Mutating an antibody Fv against dynein regulation protein LC7

The binder covers a surface of dynein regulation protein LC7, from Chloroflexota, made up of several loops, the neighbouring stretches of helix and strand, and both ends of the chain. Acidic side chains lie there alongside hydrophobic ones.

Target sequence: METVLQRLTDLDEIYNAILVGKDGLIVAGIQHSDDEEVVGAMAAAAFGSITSFTAQMNNDETRHVIVETKNGTVQMEEAGDLILVVVTRGTGNLGRVRLEMKKACRQLAQLVPSY

Starting Fv: VH: DVQLQESGPSLVKPSQTLSLTCSVTGDSIKDGLWSWIRKFPGNRLEYMGFVLYRDYTVYNPSLKSRISITRDTSKNQYYLDLNSVTTEDTATYYCANLGRDYWGQGTLVTVSA VL: DIVLTQSPATLSVTPGNSVSLSCRASQSIFRRLHWYQQKSHESPRLLIKYADELESGIPSRFSGSGSGTDFTLSINSVETEDFGMYFCQQTLDSVKTFGGGTKLEIK

Predicted complex (target, then binder):
Amino acid sequence: METVLQRLTDLDEIYNAILVGKDGLIVAGIQHSDDEEVVGAMAAAAFGSITSFTAQMNNDETRHVIVETKNGTVQMEEAGDLILVVVTRGTGNLGRVRLEMKKACRQLAQLVPSY
Amino acid sequence: DVQLQESGPSLVKPSQTLSLTCSVTGDSIKDGLWSWIRKFPGNRLEYMGFVLYRDYTVYNPSLKSRISITRDTSKNQYYLDLNSVTTEDTATYYCANLGRDYWGQGTLVTVSA
Amino acid sequence: DIVLTQSPATLSVTPGNSVSLSCRASQSIFRRLHWYQQKSHESPRLLIKYADELESGIPSRFSGSGSGTDFTLSINSVETEDFGMYFCQQTLDSVKTFGGGTKLEIK
Repeated sequence: METVLQRLTDLDEIYNAILVGKDGLIVAGIQHSDDEEVVGAMAAAAFGSITSFTAQMNNDETRHVIVETKNGTVQMEEAGDLILVVVTRGTGNLGRVRLEMKKACRQLAQLVPSY
Repeated sequence: DVQLQESGPSLVKPSQTLSLTCSVTGDSIKDGLWSWIRKFPGNRLEYMGFVLYRDYTVYNPSLKSRISITRDTSKNQYYLDLNSVTTEDTATYYCANLGRDYWGQGTLVTVSA
Repeated sequence: DIVLTQSPATLSVTPGNSVSLSCRASQSIFRRLHWYQQKSHESPRLLIKYADELESGIPSRFSGSGSGTDFTLSINSVETEDFGMYFCQQTLDSVKTFGGGTKLEIK
């Protein structure tokens, strides 16, 4: 698990990569800090709310979430039974970040398959 | 060839703790979702919970704080502890990895005075 | 939170005939619905994953359909080895709940 997260954070754009349970508890992270725990819990809650919203509005499953802020992004994608959370510096190169997250989620889903 | 084997007592008294072991051979428990599932006498299945990487656990809310699922990767085993059992906990208990369709053969545990 | 309701509870069929088993979810689970078979004195076995993907080694007389809240398992030309319990299961939540089951028995 850490190897996949490490590969993500080797990208200059990616500040942090965290793997969280749907309950918001950290399963794995590159930087074991208090900030990771708070970000993880909040990201899992947000992902759950957005999934409920898109189900209600469009009857559709959330594939990927991008929250763009003034100075970067927070991106979330389901990885098997877990949620991959990536924090970027700046808003450039979002296509590459999303592609790398998709690759990472496929690898992580093989390690912790939901089905 | 992967094998899961449940072991533990077949009879437990009310208010005691039910403790079961799942021994896994042919694959490592370090990765994957390792679950406990039980089948009641009326053929109803209940998903109890799982343990995975770094001992992250998820439990069925209906079991609340009565359940504990742990693992020992050095023995390639994972465990179920169910506290304060009643006769309603009488069931066949399975260890399983659902994503890979691995199941133990099941062990009947009867809760009786 | 997610409740799966299977119907009928028991289905009696003569071998050679076809049947359909129903599973209804209390909320949309998209296509995250799986079907298991459990024969007497055996462990459950995965038949269908993601509503309609037949598991390797499962006979083609089994098929699945549906999405959202309503799902169906179909068995075309039931064989004697098909009798037993059938369960649906959802994996949208981490708590991977099962339906109440349908017993398929000989008529």

Numbering is sequential along each chain and follows no antibody scheme. All structures and binding outcomes here come from a computer model's assessment of the interface, and none is measured. Each variant is made from the baseline, the best design up to that point, and compared with it.

With heavy Arg54Lys and light Ser94Thr, predicted binding is essentially unchanged from the baseline. In CDR-H2, lysine keeps the salt bridge that arginine makes to target Glu2, as its positive charge allows. In CDR-L3, threonine rests against target Asp81 where serine forms a hydrogen bond, and heavy Leu33 loses touch with that aspartate. Neither mutation is kept.

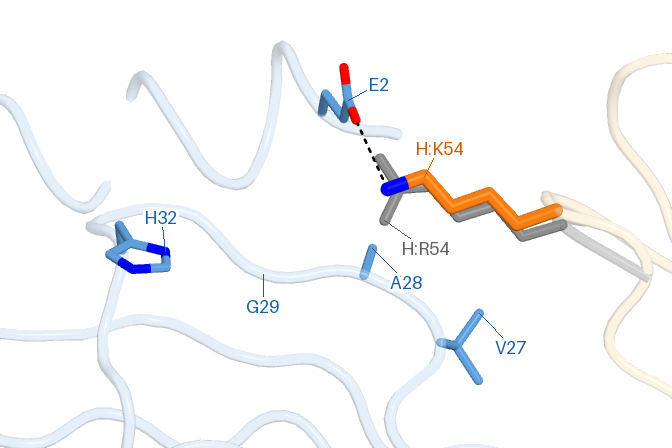
Heavy Arg54Lys near target Glu2 and Val27, with the old side chain gray, the new one orange and target residues blue. These views use one predicted model apiece and draw its polar contacts as dashes; a bond that most other predictions lack is treated as absent in the text.

Once light Phe30His and Ser94Thr are adopted, the binder is predicted to hold the target far more loosely. In the baseline, light Phe30 of CDR-L1 lies against target Ala55, Asp60 and Glu61; the variant has no reliable placement. Since Ser94Thr is tolerated in the previous pair, suspicion falls on the smaller, more polar histidine ring.

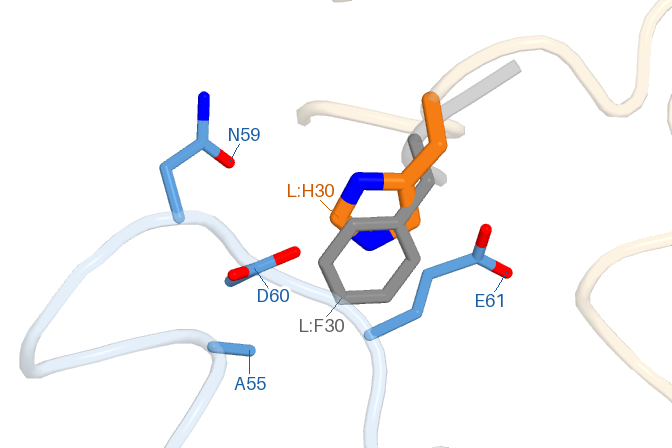
Light Phe30His beside target Ala55, Asp60 and Glu61.

Carrying heavy Arg54Asn, the binder is expected to attach much less firmly. Asparagine is short and neutral and cannot reproduce the salt bridge to target Glu2. The model cannot place this variant with confidence, so whether the lost charge or something particular to asparagine is responsible stays unclear.

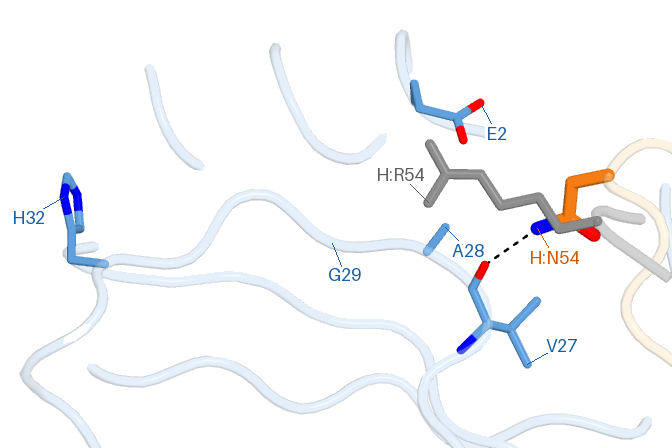
Heavy Arg54Asn with target Glu2, Val27 and Ala28.

The effect of heavy Leu52Gly with Tyr56Thr is a large drop in predicted binding. These CDR-H2 residues normally offer broad surfaces: Leu52 meets target Val112, while Tyr56 covers target Gly21, Asp23, Leu25 and Val27 and hydrogen-bonds to Asp23. No dependable complex emerges. Removing so much side chain probably leaves gaps, though the blame cannot be divided.

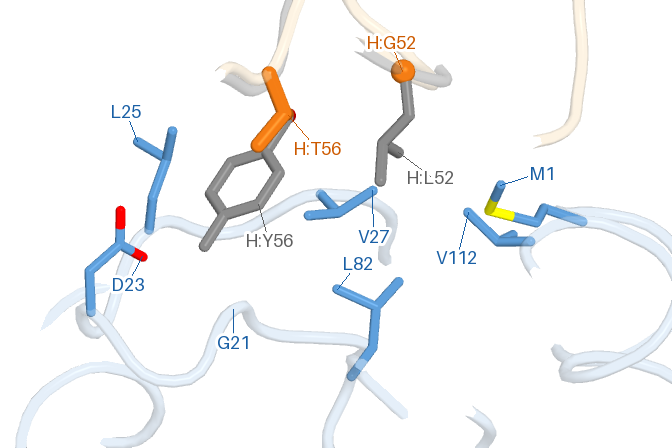
Heavy Leu52Gly and Tyr56Thr among target Asp23, Leu25, Val27 and Val112.

For light Arg32Lys with Ser94Pro, computed binding stays about level. Lysine in CDR-L1 preserves the salt bridges to target Glu61 and Glu78, and remains near the like charge of target Lys22. Proline exchanges the serine's hydrogen bond to target Asp81 for packing against Lys22 and Asp81. Light Tyr36 gains a hydrogen bond to the backbone of target Tyr115, while heavy Leu33 leaves Asp81. The baseline stands.

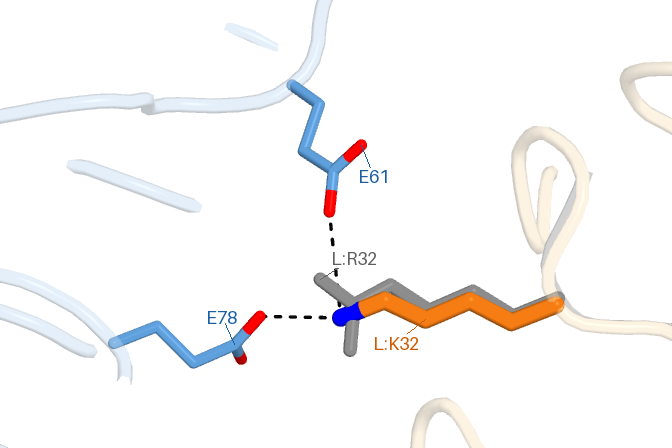
Light Arg32Lys facing target Glu61 and Glu78.

With light Phe30Asn in place, the modelled grip on the target is weaker. The variant's position is uncertain, but a small amide presumably cannot cover target Ala55, Asp60 and Glu61 as the phenyl ring does. Even beside acidic residues, a flat nonpolar face can be useful, because their side chains also contain carbon to pack against.

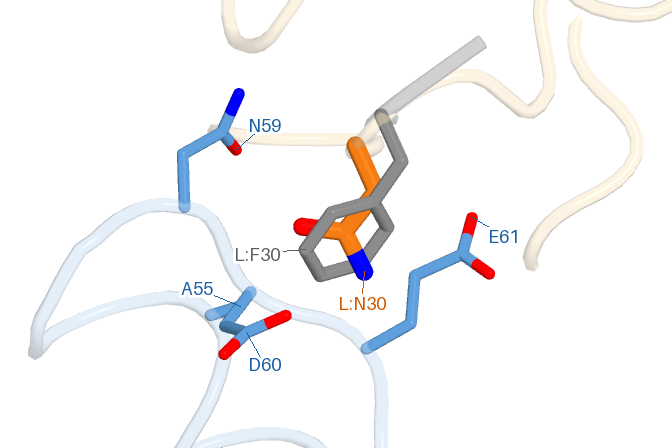
Light Phe30Asn next to target Ala55, Asp60 and Glu61.

A binder bearing light Thr91Met and Ser94Lys is predicted to attach far less firmly. In the baseline's CDR-L3, Thr91 touches target Tyr115 and Ser94 bonds to target Asp81. Both replacements are longer, and the model finds no convincing fit. Crowding is plausible, as is repulsion between the new lysine and target Lys22.

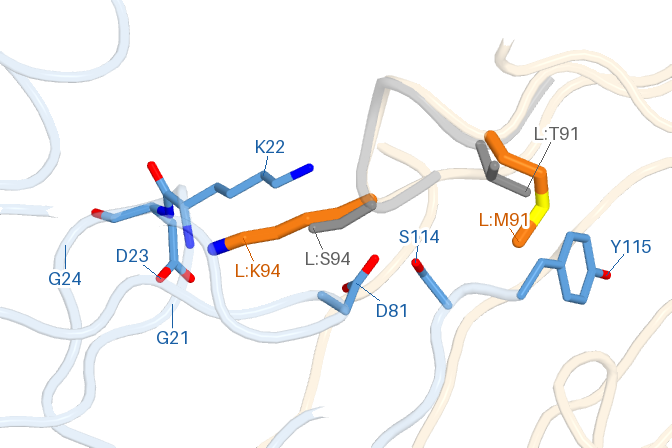
Light Thr91Met and Ser94Lys laid onto the baseline pose, near target Lys22, Asp81 and Tyr115.

Light His34Ser combined with Ser94Arg sharply reduces predicted engagement and leaves the binding mode unresolved. The first mutation removes a CDR-L1 ring that lies against target Tyr115. The second replaces the small hydrogen-bond partner of target Asp81 with a long cation. Arginine could pair with aspartate in principle, but target Lys22 is also close. Either mutation could account for the loss.

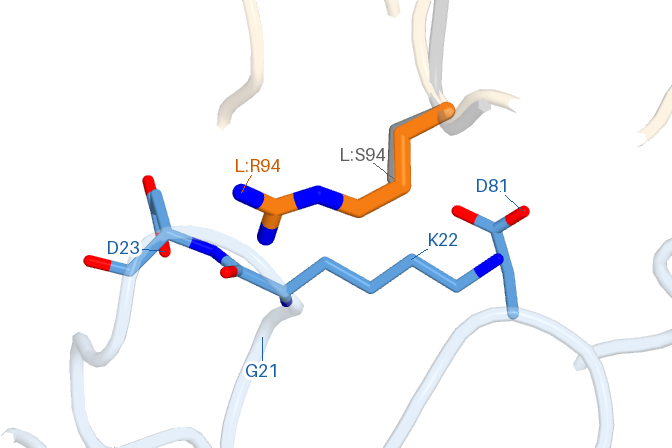
Light Ser94Arg laid onto the baseline pose, near target Lys22 and Asp81.

For light Phe30Ser with Arg32Ser, predicted binding deteriorates severely, and no trustworthy structure results. CDR-L1 gives up both its ring against target Ala55, Asp60 and Glu61 and its charged link to target Glu61 and Glu78. Serine likely has too little reach for either job.

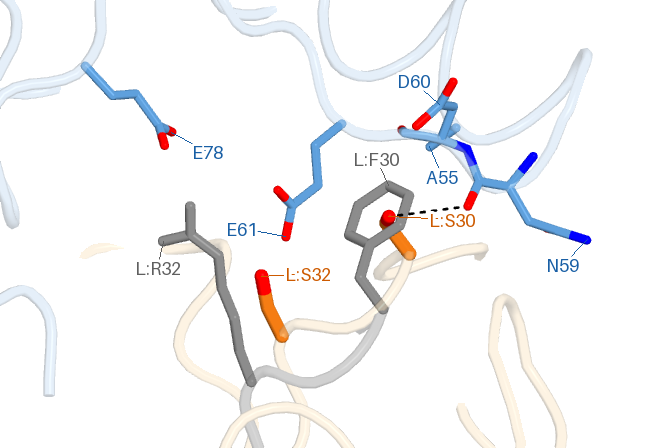
Light Phe30Ser and Arg32Ser opposite target Ala55, Asp60, Glu61 and Glu78.

Once heavy Tyr56Phe and Leu98Tyr are introduced, the binder is expected to bind much more loosely. Phenylalanine retains the ring but lacks the hydroxyl available for bonding to target Asp23. In CDR-H3, a bulky tyrosine replaces a leucine that only grazes target Tyr115. Without a credible complex, a lost hydrogen bond cannot be told apart from crowding.

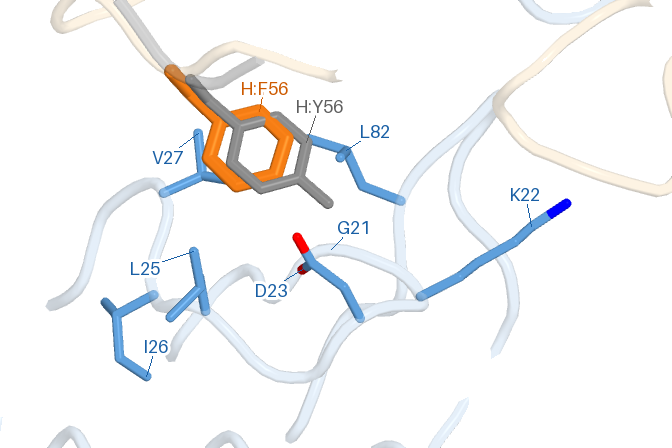
Heavy Tyr56Phe near target Gly21, Asp23, Leu25 and Val27.

Carrying heavy Tyr53His and Tyr56Asn, the binder has a far weaker predicted hold and no well-defined position. Heavy Tyr53 in CDR-H2 normally lies on target Met1 and Glu2, and heavy Tyr56 spans the loop around target Asp23. This is another severe loss involving position 56, which suggests that the tyrosine there matters, although it is never changed alone.

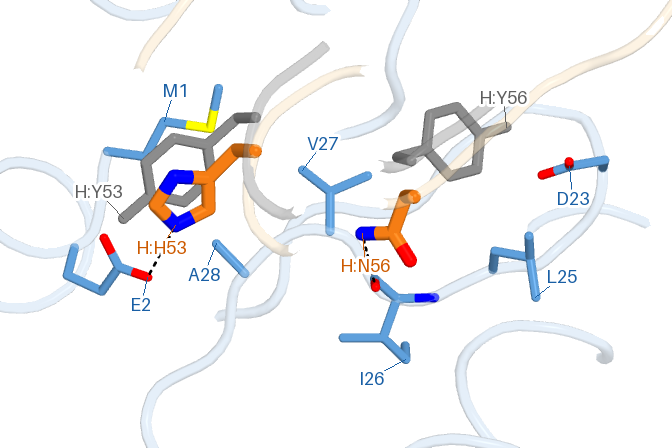
Heavy Tyr53His and Tyr56Asn with target Met1, Glu2, Asp23 and Val27.

Heavy Tyr53Thr together with Arg54Thr leaves predicted engagement comparable to the baseline. Heavy Thr53 only brushes target Met1. Heavy Thr54 forgoes the salt bridge to target Glu2, and instead packs against target Val27 and hydrogen-bonds to its backbone. Neither the ring nor the charge is therefore indispensable, and threonine's alternative contacts may be what asparagine at 54 cannot supply. The pair is not retained.

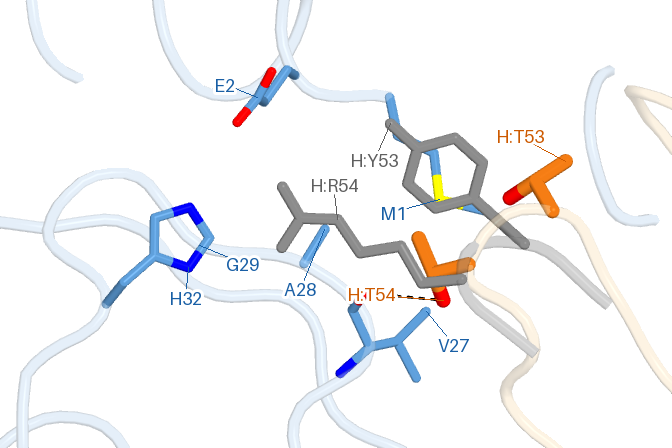
Heavy Tyr53Thr and Arg54Thr beside target Met1, Glu2 and Val27.

With light Thr91Ala and Ser94Pro, predicted binding improves. Alanine still touches target Tyr115, and proline settles against target Lys22 and Asp81 in place of the serine's hydrogen bond. Heavy Leu33 shifts from Asp81 to target Val112 and Ser114, and heavy Arg100 bonds to the backbone of target Leu111. A compact CDR-L3 may let the target's C-terminal tail seat better. Ser94Pro brings no net gain alongside Arg32Lys, but neither mutation is tested alone. Both enter the baseline.

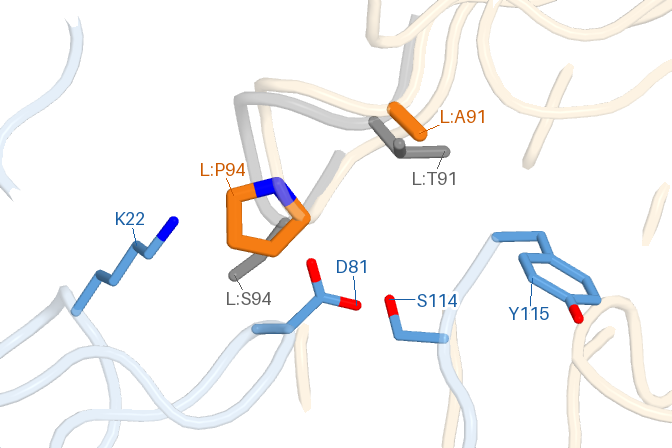
Light Thr91Ala and Ser94Pro with target Lys22, Asp81 and Tyr115.

After heavy Leu52Asn and Gly99Met, the binder is predicted to bind far more loosely, with no secure placement. Heavy Leu52 in this baseline contacts target Met1 and Leu82, a greasy spot ill suited to an amide. Heavy Gly99 in CDR-H3 skims target Pro113, Ser114 and Tyr115, where methionine may not fit. Both explanations remain open.

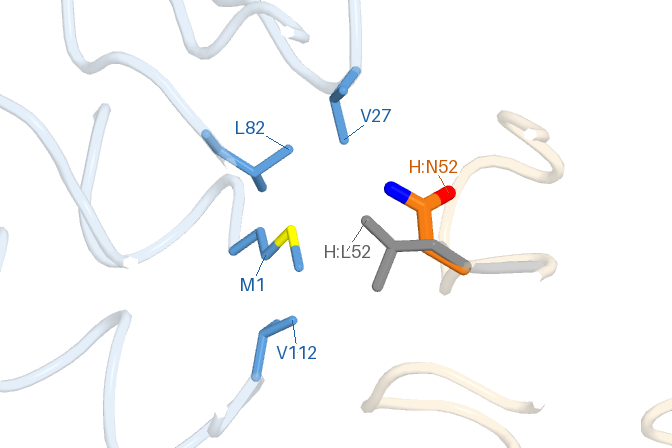
Heavy Leu52Asn laid onto the baseline pose, near target Met1, Leu82 and Val112.

Bearing heavy Leu33Tyr, the binder is expected to attach much more firmly. Leucine at this CDR-H1 position touches target Val112 and Ser114. Tyrosine keeps those contacts, extends to target Pro113 and Asp81, and hydrogen-bonds to the Asp81 backbone. Heavy Tyr56 also reaches target Leu82, while the backbone bond from heavy Gly32 to target Leu111 and the contact of light Ala91 with target Tyr115 disappear. The gain belongs to this single mutation, probably because a ring with a polar tip can bridge the tail and the Asp81 loop. It is carried forward.

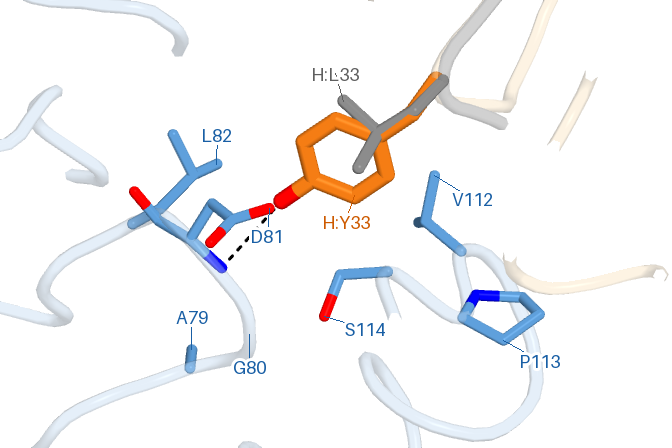
Heavy Leu33Tyr among target Asp81, Val112, Pro113 and Ser114.

The effect of heavy Tyr53Asn with light Lys49Thr is stronger predicted binding. Heavy position 53 goes from touching target Met1, Glu2 and Ala28 to touching Met1 only. Light position 49, in the framework, loses its hydrogen bond to target Tyr115 but still packs there, and light Lys96 now meets that ring too. The contacts do not readily explain the gain or assign it to either mutation. Both join the baseline.

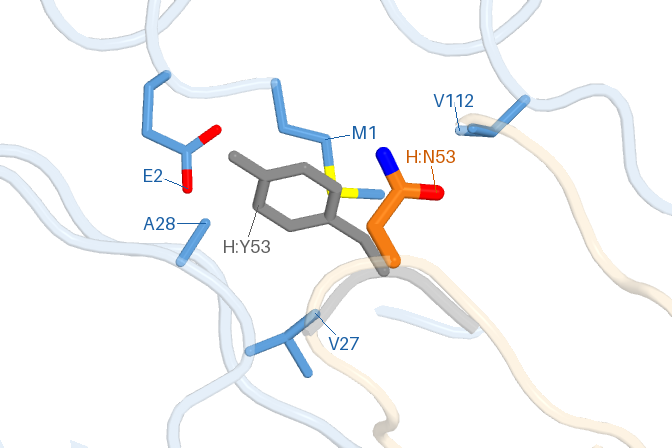
Heavy Tyr53Asn near target Met1, Glu2 and Ala28.

For heavy Leu52Pro with light Arg32Tyr, computed binding falls steeply and the complex becomes uncertain. Proline shortens the side chain that meets target Met1, Leu82 and Val112, and may distort CDR-H2. Tyrosine cannot form the arginine's salt bridges to target Glu61 and Glu78. Either loss could be enough.

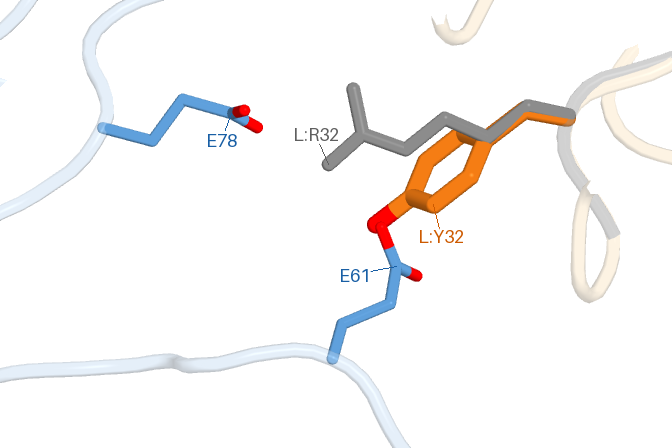
Light Arg32Tyr laid onto the baseline pose, facing target Glu61 and Glu78.

Once light Lys96Trp is made, the binder is predicted to hold the target far more loosely. Lysine in CDR-L3 forms a salt bridge with target Asp81 and packs against Tyr115. Tryptophan touches both, plus target Ser114, but has no charge. Heavy Tyr33 loses its packing and hydrogen bond at Asp81, and heavy Asp31 leaves target Leu111. New contacts from light Arg32 to target Glu61 and from the light Leu92 backbone to target Lys22 do not compensate. The bulky ring seems to disrupt the whole arrangement around Asp81.

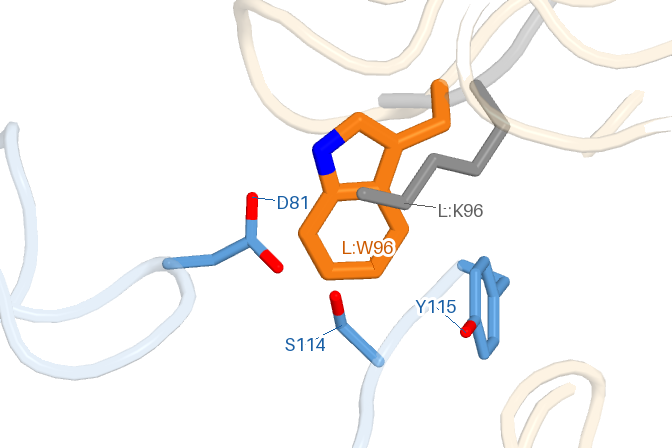
Light Lys96Trp with target Asp81, Ser114 and Tyr115.

The best design overall carries heavy Leu33Tyr and Tyr53Asn with light Lys49Thr, Thr91Ala and Ser94Pro. Its predicted binding is far better than that of the start, and its interface is modelled with confidence.

Final Fv: VH: DVQLQESGPSLVKPSQTLSLTCSVTGDSIKDGYWSWIRKFPGNRLEYMGFVLNRDYTVYNPSLKSRISITRDTSKNQYYLDLNSVTTEDTATYYCANLGRDYWGQGTLVTVSA VL: DIVLTQSPATLSVTPGNSVSLSCRASQSIFRRLHWYQQKSHESPRLLITYADELESGIPSRFSGSGSGTDFTLSINSVETEDFGMYFCQQALDPVKTFGGGTKLEIK

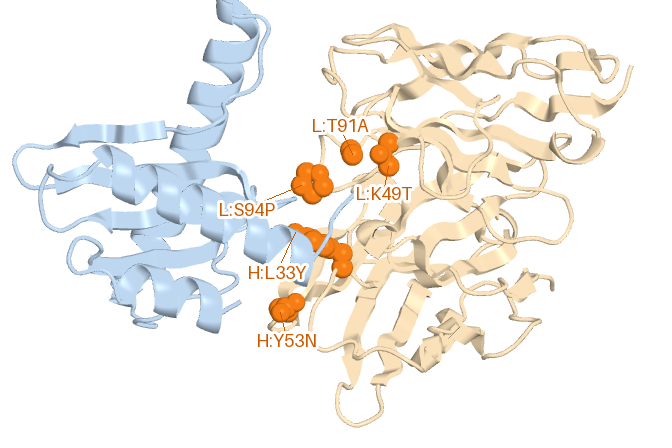
The final complex, with the target pale blue, the binder pale orange and side chains that differ from the start as orange spheres.

The predictions favor a binder that holds target Asp81 and the tail from Leu111 to Tyr115 together. The clearest preferences, each backed by a single mutation, are tyrosine at heavy 33 to span that gap, lysine over tryptophan at light 96 to pair with Asp81, and phenylalanine at light 30 against target Ala55, Asp60 and Glu61.

Paired mutations suggest keeping a positive charge at light 32 for target Glu61 and Glu78, leucine at heavy 52 for target Met1, Leu82 and Val112, and tyrosine at heavy 56 for the loop around target Asp23. They also favor compact side chains at light 91 and 94, and allow smaller ones at heavy 53 and light 49. Heavy 54 can use either a cation toward target Glu2 or, alongside heavy Thr53, a threonine against target Val27. The changes to avoid are asparagine at heavy 54, small or polar replacements at light 30 and heavy 52 and 56, and, more tentatively, long cations at light 94 or added bulk in CDR-H3 and CDR-L3 beside the target's tail.